The target was a DUF1330 domain-containing protein from Burkholderiales.

Target sequence: MAAYAIGFITAHNTDWQKEYGEKMPAVFARHQGKVLAKSGAQKLEGDLQVGAMVVVVEFPTAEHAQAWYTDPEHEHLKQLRRTGADFDLILVNGI

Starting antibody Fv, numbered sequentially along each chain: VH: QVQLQQPGAELVKPGASVKLSCKASGYTDKHAKMNWVKQRPGQGLEWIGNVYTANGDTNYNEKFKNKATLTVDTSSSTAYMQLSSLTSDDSAFYYCVRVDKRGDFYWGQGTLVTVSA VL: EIVMTQAAPSVPVTPGESVSISCRSSKSLLSDYGTIFLNWFLQRPGQSPQLLIYRLSNRFSGVPDRFSGSGSETAFTLRTSRVEAEDVGVYYCMQSHDTRPTFGSGTKLELK

Folding the sequences together gives this model.
Amino acid sequence: MAAYAIGFITAHNTDWQKEYGEKMPAVFARHQGKVLAKSGAQKLEGDLQVGAMVVVVEFPTAEHAQAWYTDPEHEHLKQLRRTGADFDLILVNGI
Amino acid sequence: QVQLQQPGAELVKPGASVKLSCKASGYTDKHAKMNWVKQRPGQGLEWIGNVYTANGDTNYNEKFKNKATLTVDTSSSTAYMQLSSLTSDDSAFYYCVRVDKRGDFYWGQGTLVTVSA
Amino acid sequence: EIVMTQAAPSVPVTPGESVSISCRSSKSLLSDYGTIFLNWFLQRPGQSPQLLIYRLSNRFSGVPDRFSGSGSETAFTLRTSRVEAEDVGVYYCMQSHDTRPTFGSGTKLELK
């Protein structure tokens, strides 16, 4: 059963973005993550706070997504991102 | 509330060096960039460089890399800019500007450097 | 280097009017993560600059709500409604997109 990581990001500076953008694709590939969307969101109804950009990533299973989230290189990249962005991340199961 | 304390004025002779201080207080975040900005009287703003307060790493505007040296003393929460080989072109206000990790900008009141024989 | 252009060096206003101040950048200020890194500062006579608007449209704490910022990736507007005497000064746009930030040349707001 596929799993979907959905992230909501607001960047406060750009200091972290080059390294993060260059290195994260390899971390996704290691865990079979596929970026399906990376854009601002159009609000159709409700009051959800979505940040400046929404990212959607598909994984083969929730276990793949968990392995991606705890990957040691990803831990470094999380710490880097946290120096200059707010980020909310949820994981949902597919049908 | 973040506050930056700078000396009001410095009178120096041509050819000398001066070291300007900027003492920061009232912040809870120890990770910031201290920027320095030049403004000649009646003129615009010119970025000189910055220093990361956590580790002392620097970035310089190429125009100033042989003029300014930026340092930080984390124990006293004080950033410094040394200006060397002073000429009348260096007469200006010099501001420190603290930029925290959330991207908020806090300006000091500036130090007026006057280079006069 | 990103060049910031403020074409109007001054804007005369009558107290109580609305006014807009324009700024352009030579390159997009949109980061890969959706934020536009354009900031506005006011320098009142005899004072250091102070932050008004950060990351395009966010008012800094304590800034009156008559100030607003808007724009695209390369064209930006600062608007203030019901201009007051304390609004007199020089307005600078500044990009924080690159490692080297750059300022516009400033637009002086003057009461007629």

All structures and effects described here were computed, and none was confirmed by experiment.

## Variant 1: VL 37 and 55

VL Phe37Val and VL Arg55Ser were made in the starting design, which served as the template, the best design so far. VL Phe37, in CDR-L1, lay against the target from Ala11 through Thr14, while VL Arg55, in CDR-L2, packed against and hydrogen-bonded to target His12.

Predicted affinity fell sharply, and the template was kept. The complex could not be modelled with confidence, so no new contacts could be read. Shortening both side chains probably left the target's His12 loop unsupported.

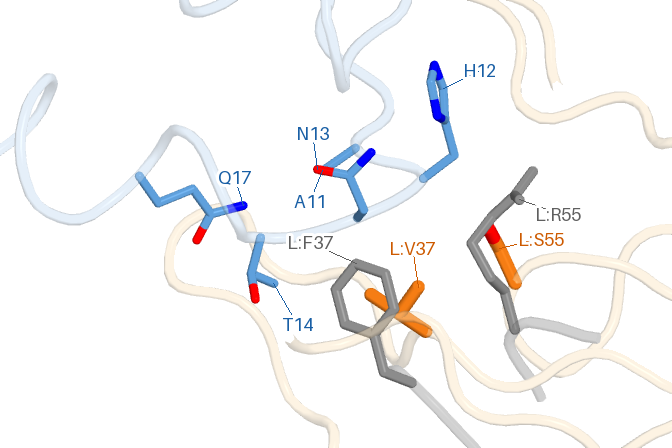
VL Phe37Val and Arg55Ser near target Ala11 to Thr14, with old side chains in gray, new ones in orange and target residues in blue. Here and below, any dashes link polar atoms that lie close in one sampled model; the discussion ignores those that don't recur across predictions.

## Variant 2: VL 31

VL Ser31Asp changed a CDR-L1 residue that only grazed target Thr14 and Gln17.

This edit was predicted to improve binding, and the variant became the template. The aspartate packed against Gln17, on a target helix, and hydrogen-bonded to it, although VL Thr35 lost its bond to the backbone of target Ala11. A carboxylate reaches farther than a serine hydroxyl and readily accepts a hydrogen bond from an amide, which likely explains the benefit.

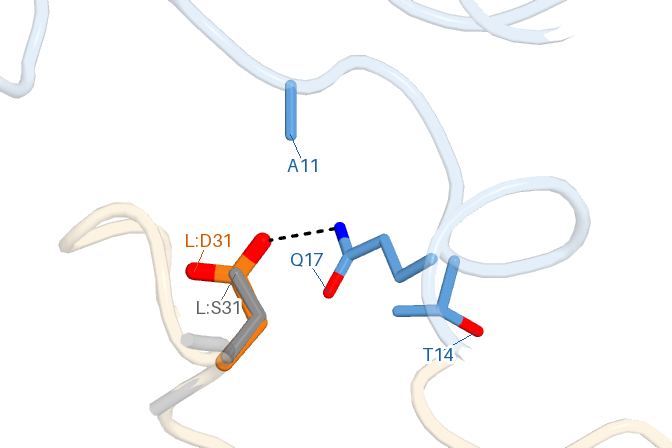
VL Ser31Asp beside target Ala11, Thr14 and Gln17.

## Variant 3: VL 32 and 34

VL Asp32Asn and VL Gly34Leu came together in CDR-L1. The aspartate had brushed target Gln17, Lys38 and Met53, and the glycine had marginal contact with target Ala52 and Met53.

The pair scored above the template and was carried forward. VL Asn32 remained peripheral, but VL Leu34 settled against Ser39 and Met53 on the target's strands, while VL Tyr33 stopped packing on target Lys38. Added hydrophobic contact with the methionine is a plausible cause, though removing the charge at VL 32 may also have mattered.

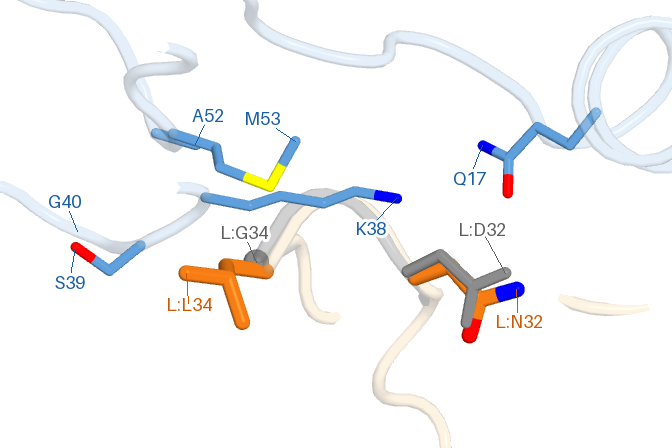
VL Asp32Asn and Gly34Leu with target Gln17, Lys38, Ser39, Ala52 and Met53.

## Variant 4: VH 103 and VL 55

VH Gly103Gln was paired with VL Arg55Thr. Both sites faced target His12, which the CDR-H3 glycine scarcely reached and the arginine packed against.

Predicted binding was weaker, so neither edit was retained. VH Gln103 packed on His12 and bonded to its backbone, and VH Lys101 gained contacts with His12 and the backbone of target Arg82. VL Thr55, however, made no lasting contact. The new CDR-H3 interactions may not have made up for the arginine, or the glutamine may have carried its own cost.

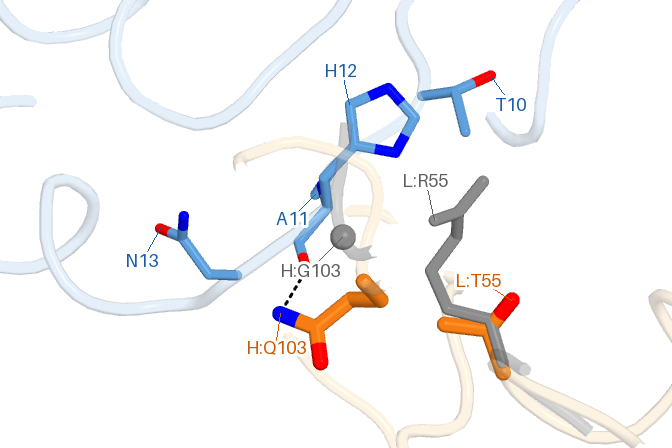
VH Gly103Gln and VL Arg55Thr around target Thr10 to Asn13.

## Variant 5: VL 55 and 97

Here VL Arg55Thr was combined with VL His97Asn. The arginine rested on target His12, and the CDR-L3 histidine used its backbone to hydrogen-bond to target Thr14.

The result was a large predicted loss, and the template stood. VL Asn97 kept the backbone bond, but VL Thr55 again fell short of the target. Packing also disappeared between VH His31 and target Thr83, and between VL Asp31 and target Gln17. The threonine was a likely contributor, though the larger drop than in variant 4 suggests that the accompanying edits mattered too.

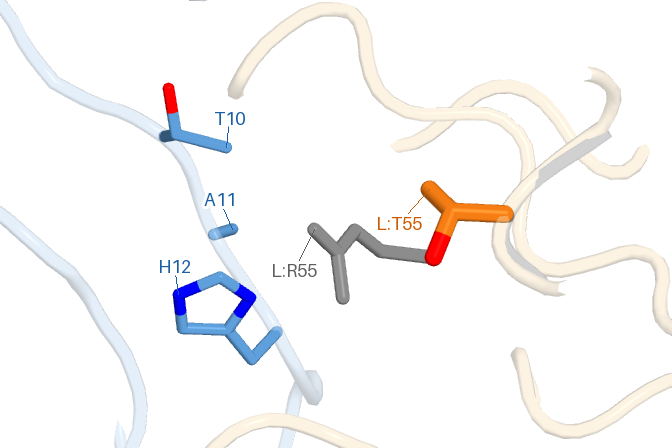
VL Arg55Thr next to target Thr10, Ala11 and His12.

## Variant 6: VL 35 and 37

VL Thr35Gln and VL Phe37Thr altered a threonine lightly touching target Ala11 and Ala52, and the ring covering target Ala11 through Thr14.

This variant scored far below the template and was dropped. VL Gln35 and VL Tyr33 now packed on target Ala11, and VL Asp31 on target Thr14, but VL Thr37 had no stable contact. Scattered additions probably could not replace a broad aromatic face against the loop.

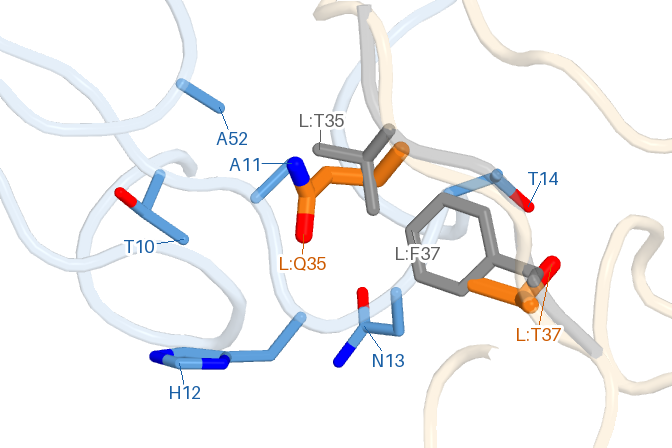
VL Thr35Gln and Phe37Thr with target Thr10 to Thr14 and Ala52.

## Variant 7: VH 52, VL 97 and VL 101

VH Tyr52Phe, VL His97Phe and VL Pro101Tyr were introduced together. The CDR-H2 tyrosine had hydrogen-bonded to target Asp15, the histidine's backbone had bonded to target Thr14, and the CDR-L3 proline had no persistent target contact.

Predicted affinity rose, and all three edits entered the template. VH Phe52 packed against Asp15 without the hydrogen bond, VL Phe97 preserved the backbone bond, and VL Tyr101 stayed off the target. These contacts do not explain the gain, and no single edit can be credited.

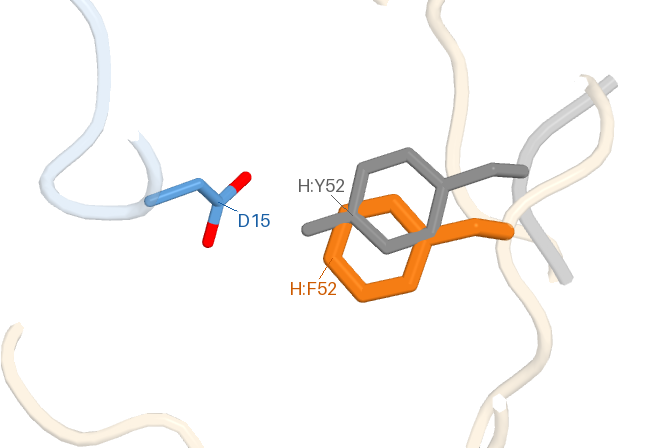
VH Tyr52Phe beside target Asp15.

## Variant 8: VH 33 and VL 37

VH Lys33Arg accompanied VL Phe37Leu. The CDR-H1 lysine packed on target Asp15 and formed a salt bridge with it, while the phenylalanine spanned target Ala11 through Thr14.

The edits were predicted to impair binding and were set aside. VH Arg33 bonded to the backbone of target Thr83 instead of pairing with Asp15, and VL Leu37 covered only target His12 and Asn13. Neighbours shifted too: VH Phe52 moved from Asp15 to Thr83, and VL Arg55 no longer packed on His12. Even these conservative changes seem to have loosened the hold on the loop.

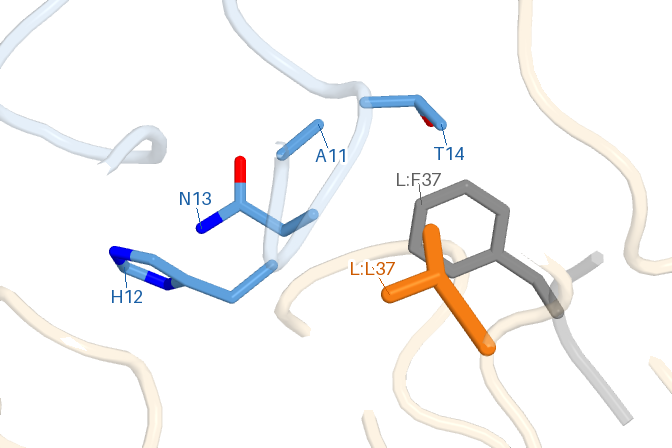
VL Phe37Leu against target Ala11 to Thr14.

## Variant 9: VL 33 and 34

VL Tyr33Phe was made alongside the reversion VL Leu34Gly. The CDR-L1 tyrosine nestled among target Ile9, Trp16, Gln17 and Met53, and the leucine lay on target Ser39 and Met53.

The variant scored below the template, which was retained. VL Phe33 kept the tyrosine's packing partners, whereas VL Gly34 only skimmed target Ala52 and Met53. Lost leucine packing is the simplest reading and agrees with variant 3, but a role for the tyrosine hydroxyl cannot be excluded.

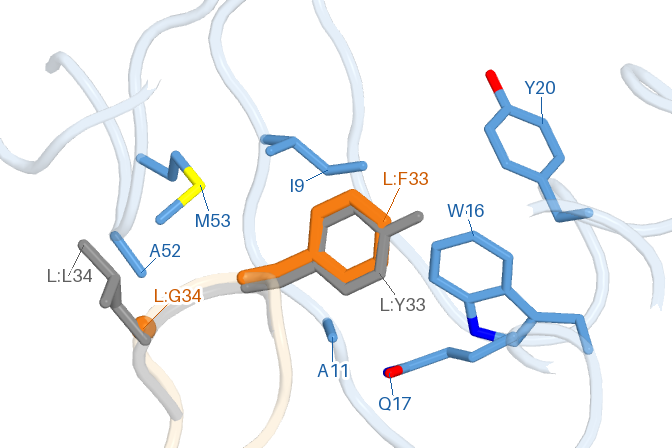
VL Tyr33Phe and Leu34Gly among target Ile9, Trp16, Gln17, Ala52 and Met53.

## Variant 10: VL 35, 37 and 55

VL Thr35Val, VL Phe37Trp and VL Arg55Lys each preserved shape, aromaticity or charge. The threonine sat loosely by target Ala11 and Ala52, the phenylalanine on target Ala11 through Thr14, and the arginine on target His12.

Predicted affinity fell, leaving the template in place. VL Val35 and VL Trp37 reproduced the old contacts, and VL Lys55 hydrogen-bonded to His12 and the Ala11 backbone. However, the lysine did not pack on His12, and VL Asp31 lost its packing on target Gln17. The bulkier indole or the missing flat guanidinium group may have worsened the fit.

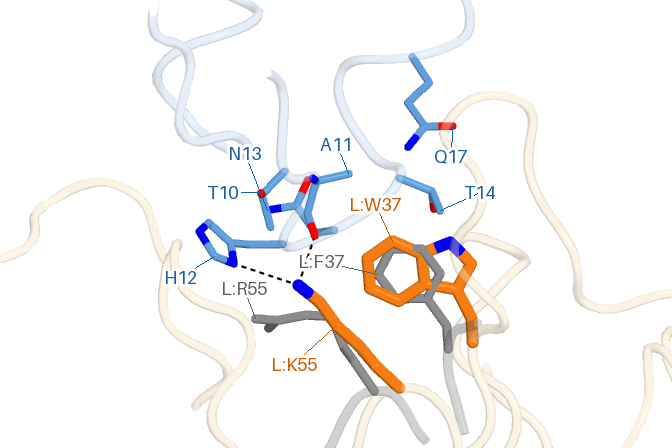
VL Phe37Trp and Arg55Lys near target Thr10 to Thr14 and Gln17.

## Variant 11: VH 52, VL 35 and VL 55

The edits were VH Phe52Gln, VL Thr35Tyr and VL Arg55Ser. The phenylalanine leaned on target Asp15 and the arginine on target His12, while the threonine hardly engaged target Ala11 and Ala52.

Predicted binding was much weaker, and none was adopted. VL Tyr35 packed on target Thr10, Ala11 and Ala52, bonding to Thr10 and the backbones of Ile9 and Ala52. VH Gln52 and VL Ser55 both lost steady contact. Releasing Asp15 and His12 probably outweighed whatever the tyrosine offered.

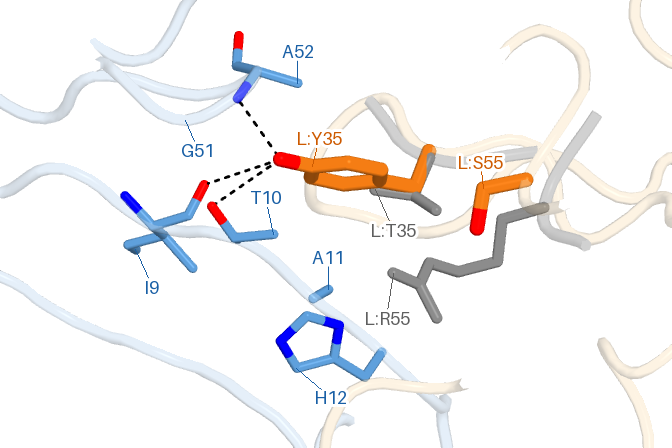
VL Thr35Tyr and Arg55Ser with target Ile9 to His12 and Ala52.

## Variant 12: VL 55

VL Arg55Tyr alone replaced the side chain lying against target His12.

It brought a large predicted loss and was not kept. Yet the tyrosine packed on His12 and hydrogen-bonded to both its side chain and backbone. VL Phe97 gained packing on target Thr14 and VL Thr99 a bond to target Asp15, while VH Phe52 lost its packing on Asp15. The contacts leave the size of the drop unexplained, though arginine's charge and flexible reach may both matter here.

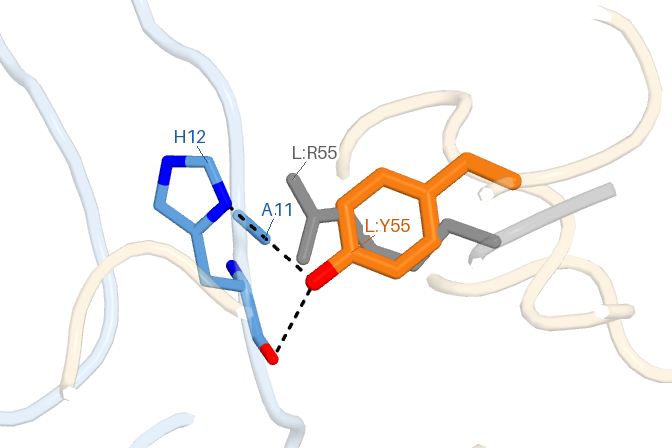
VL Arg55Tyr beside target Ala11 and His12.

## Variant 13: VL 33

VL Tyr33Arg exchanged the ring seated among target Ile9, Trp16, Gln17 and Met53.

Predicted affinity fell steeply, so the template was unchanged. No reliable binding arrangement emerged. This largely hydrophobic site between strands and helix probably could not accommodate a charge in place of an aromatic ring.

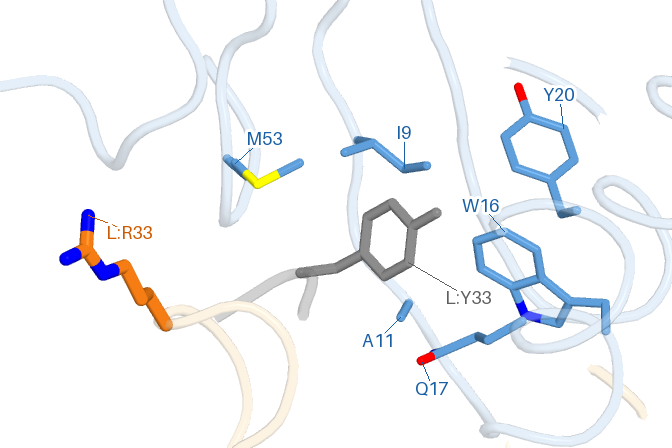
VL Tyr33Arg, overlaid on the template's pose, among target Ile9, Trp16, Gln17, Tyr20 and Met53.

## Variant 14: VL 31 and 33

VL Asp31Leu and VL Tyr33Lys replaced the aspartate bonded to target Gln17 and the tyrosine packed on target Ile9, Trp16, Gln17 and Met53.

The pair scored far below the template and was discarded. Again the model could not place the antibody confidently. The lysine likely faced the same difficulty as arginine at VL 33, and a leucine side chain cannot hydrogen-bond to Gln17, though their separate costs are unknown.

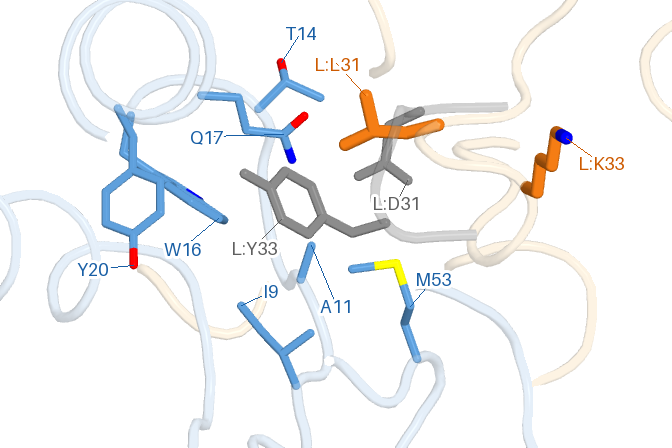
VL Asp31Leu and Tyr33Lys, overlaid on the template's pose, near target Ile9, Thr14, Trp16, Gln17 and Met53.

## Variant 15: VH 52, 101 and 103

VH Phe52Tyr was combined with VH Lys101Gln and VH Gly103Ser. The phenylalanine packed on target Asp15. In CDR-H3, the lysine grazed target His12, Asn13 and Arg82 through Gly84, and the glycine just reached His12.

Predicted binding was essentially unchanged, and the template stayed. VH Tyr52 regained its hydrogen bond to Asp15, VH Gln101 bonded to the Arg82 backbone, and VH Ser103 packed on His12 and bonded to its backbone. These polar contacts may merely have repaid the cost of displacing water.

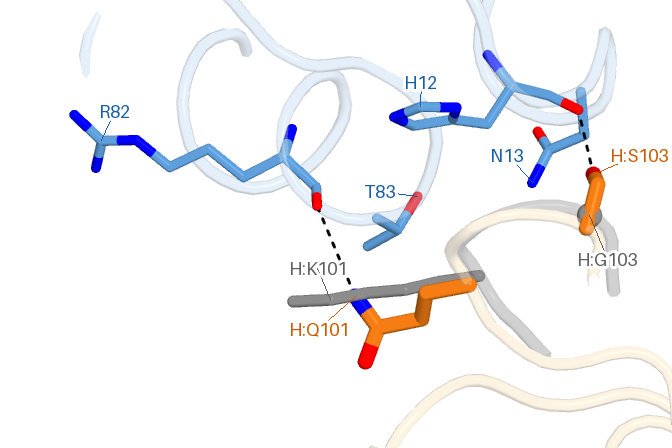
VH Lys101Gln and Gly103Ser with target His12, Asn13, Arg82 and Thr83.

## What the predictions favor

The best design was variant 7, which had a confidently modelled interface and scored far above the start. It carried VH Tyr52Phe and VL Ser31Asp, Asp32Asn, Gly34Leu, His97Phe and Pro101Tyr.

Final sequence: VH: QVQLQQPGAELVKPGASVKLSCKASGYTDKHAKMNWVKQRPGQGLEWIGNVFTANGDTNYNEKFKNKATLTVDTSSSTAYMQLSSLTSDDSAFYYCVRVDKRGDFYWGQGTLVTVSA VL: EIVMTQAAPSVPVTPGESVSISCRSSKSLLDNYLTIFLNWFLQRPGQSPQLLIYRLSNRFSGVPDRFSGSGSETAFTLRTSRVEAEDVGVYYCMQSFDTRYTFGSGTKLELK

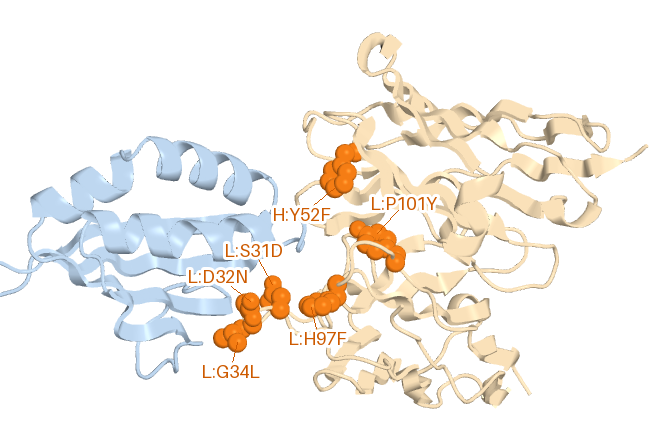
The whole final complex, with the target in pale blue, the binder in pale orange and side chains that differ from the start as orange spheres.

Against the target's Ile9, Trp16 and Met53 patch, the predictions favor an aromatic ring at VL 33, preferably tyrosine, with leucine at VL 34 beside it and aspartate at VL 31 to meet target Gln17. Along the target's His12 loop, they favor phenylalanine at VL 37 and arginine at VL 55, while the backbone bond from VL 97 to target Thr14 survived every side chain tried there.

Target Asp15 was best served by lysine at VH 33 and an aromatic ring at VH 52. The salt bridge from VH Arg102 to target Asp86 and the packing of VH His31 on target Thr83 completed the interface, though neither binder position was varied.

The changes to avoid are a positive charge at VL 33, smaller side chains at VL 37 and replacements for VL Arg55. Extra hydrogen bonds repeatedly failed to improve predicted binding when they came at the expense of established packing.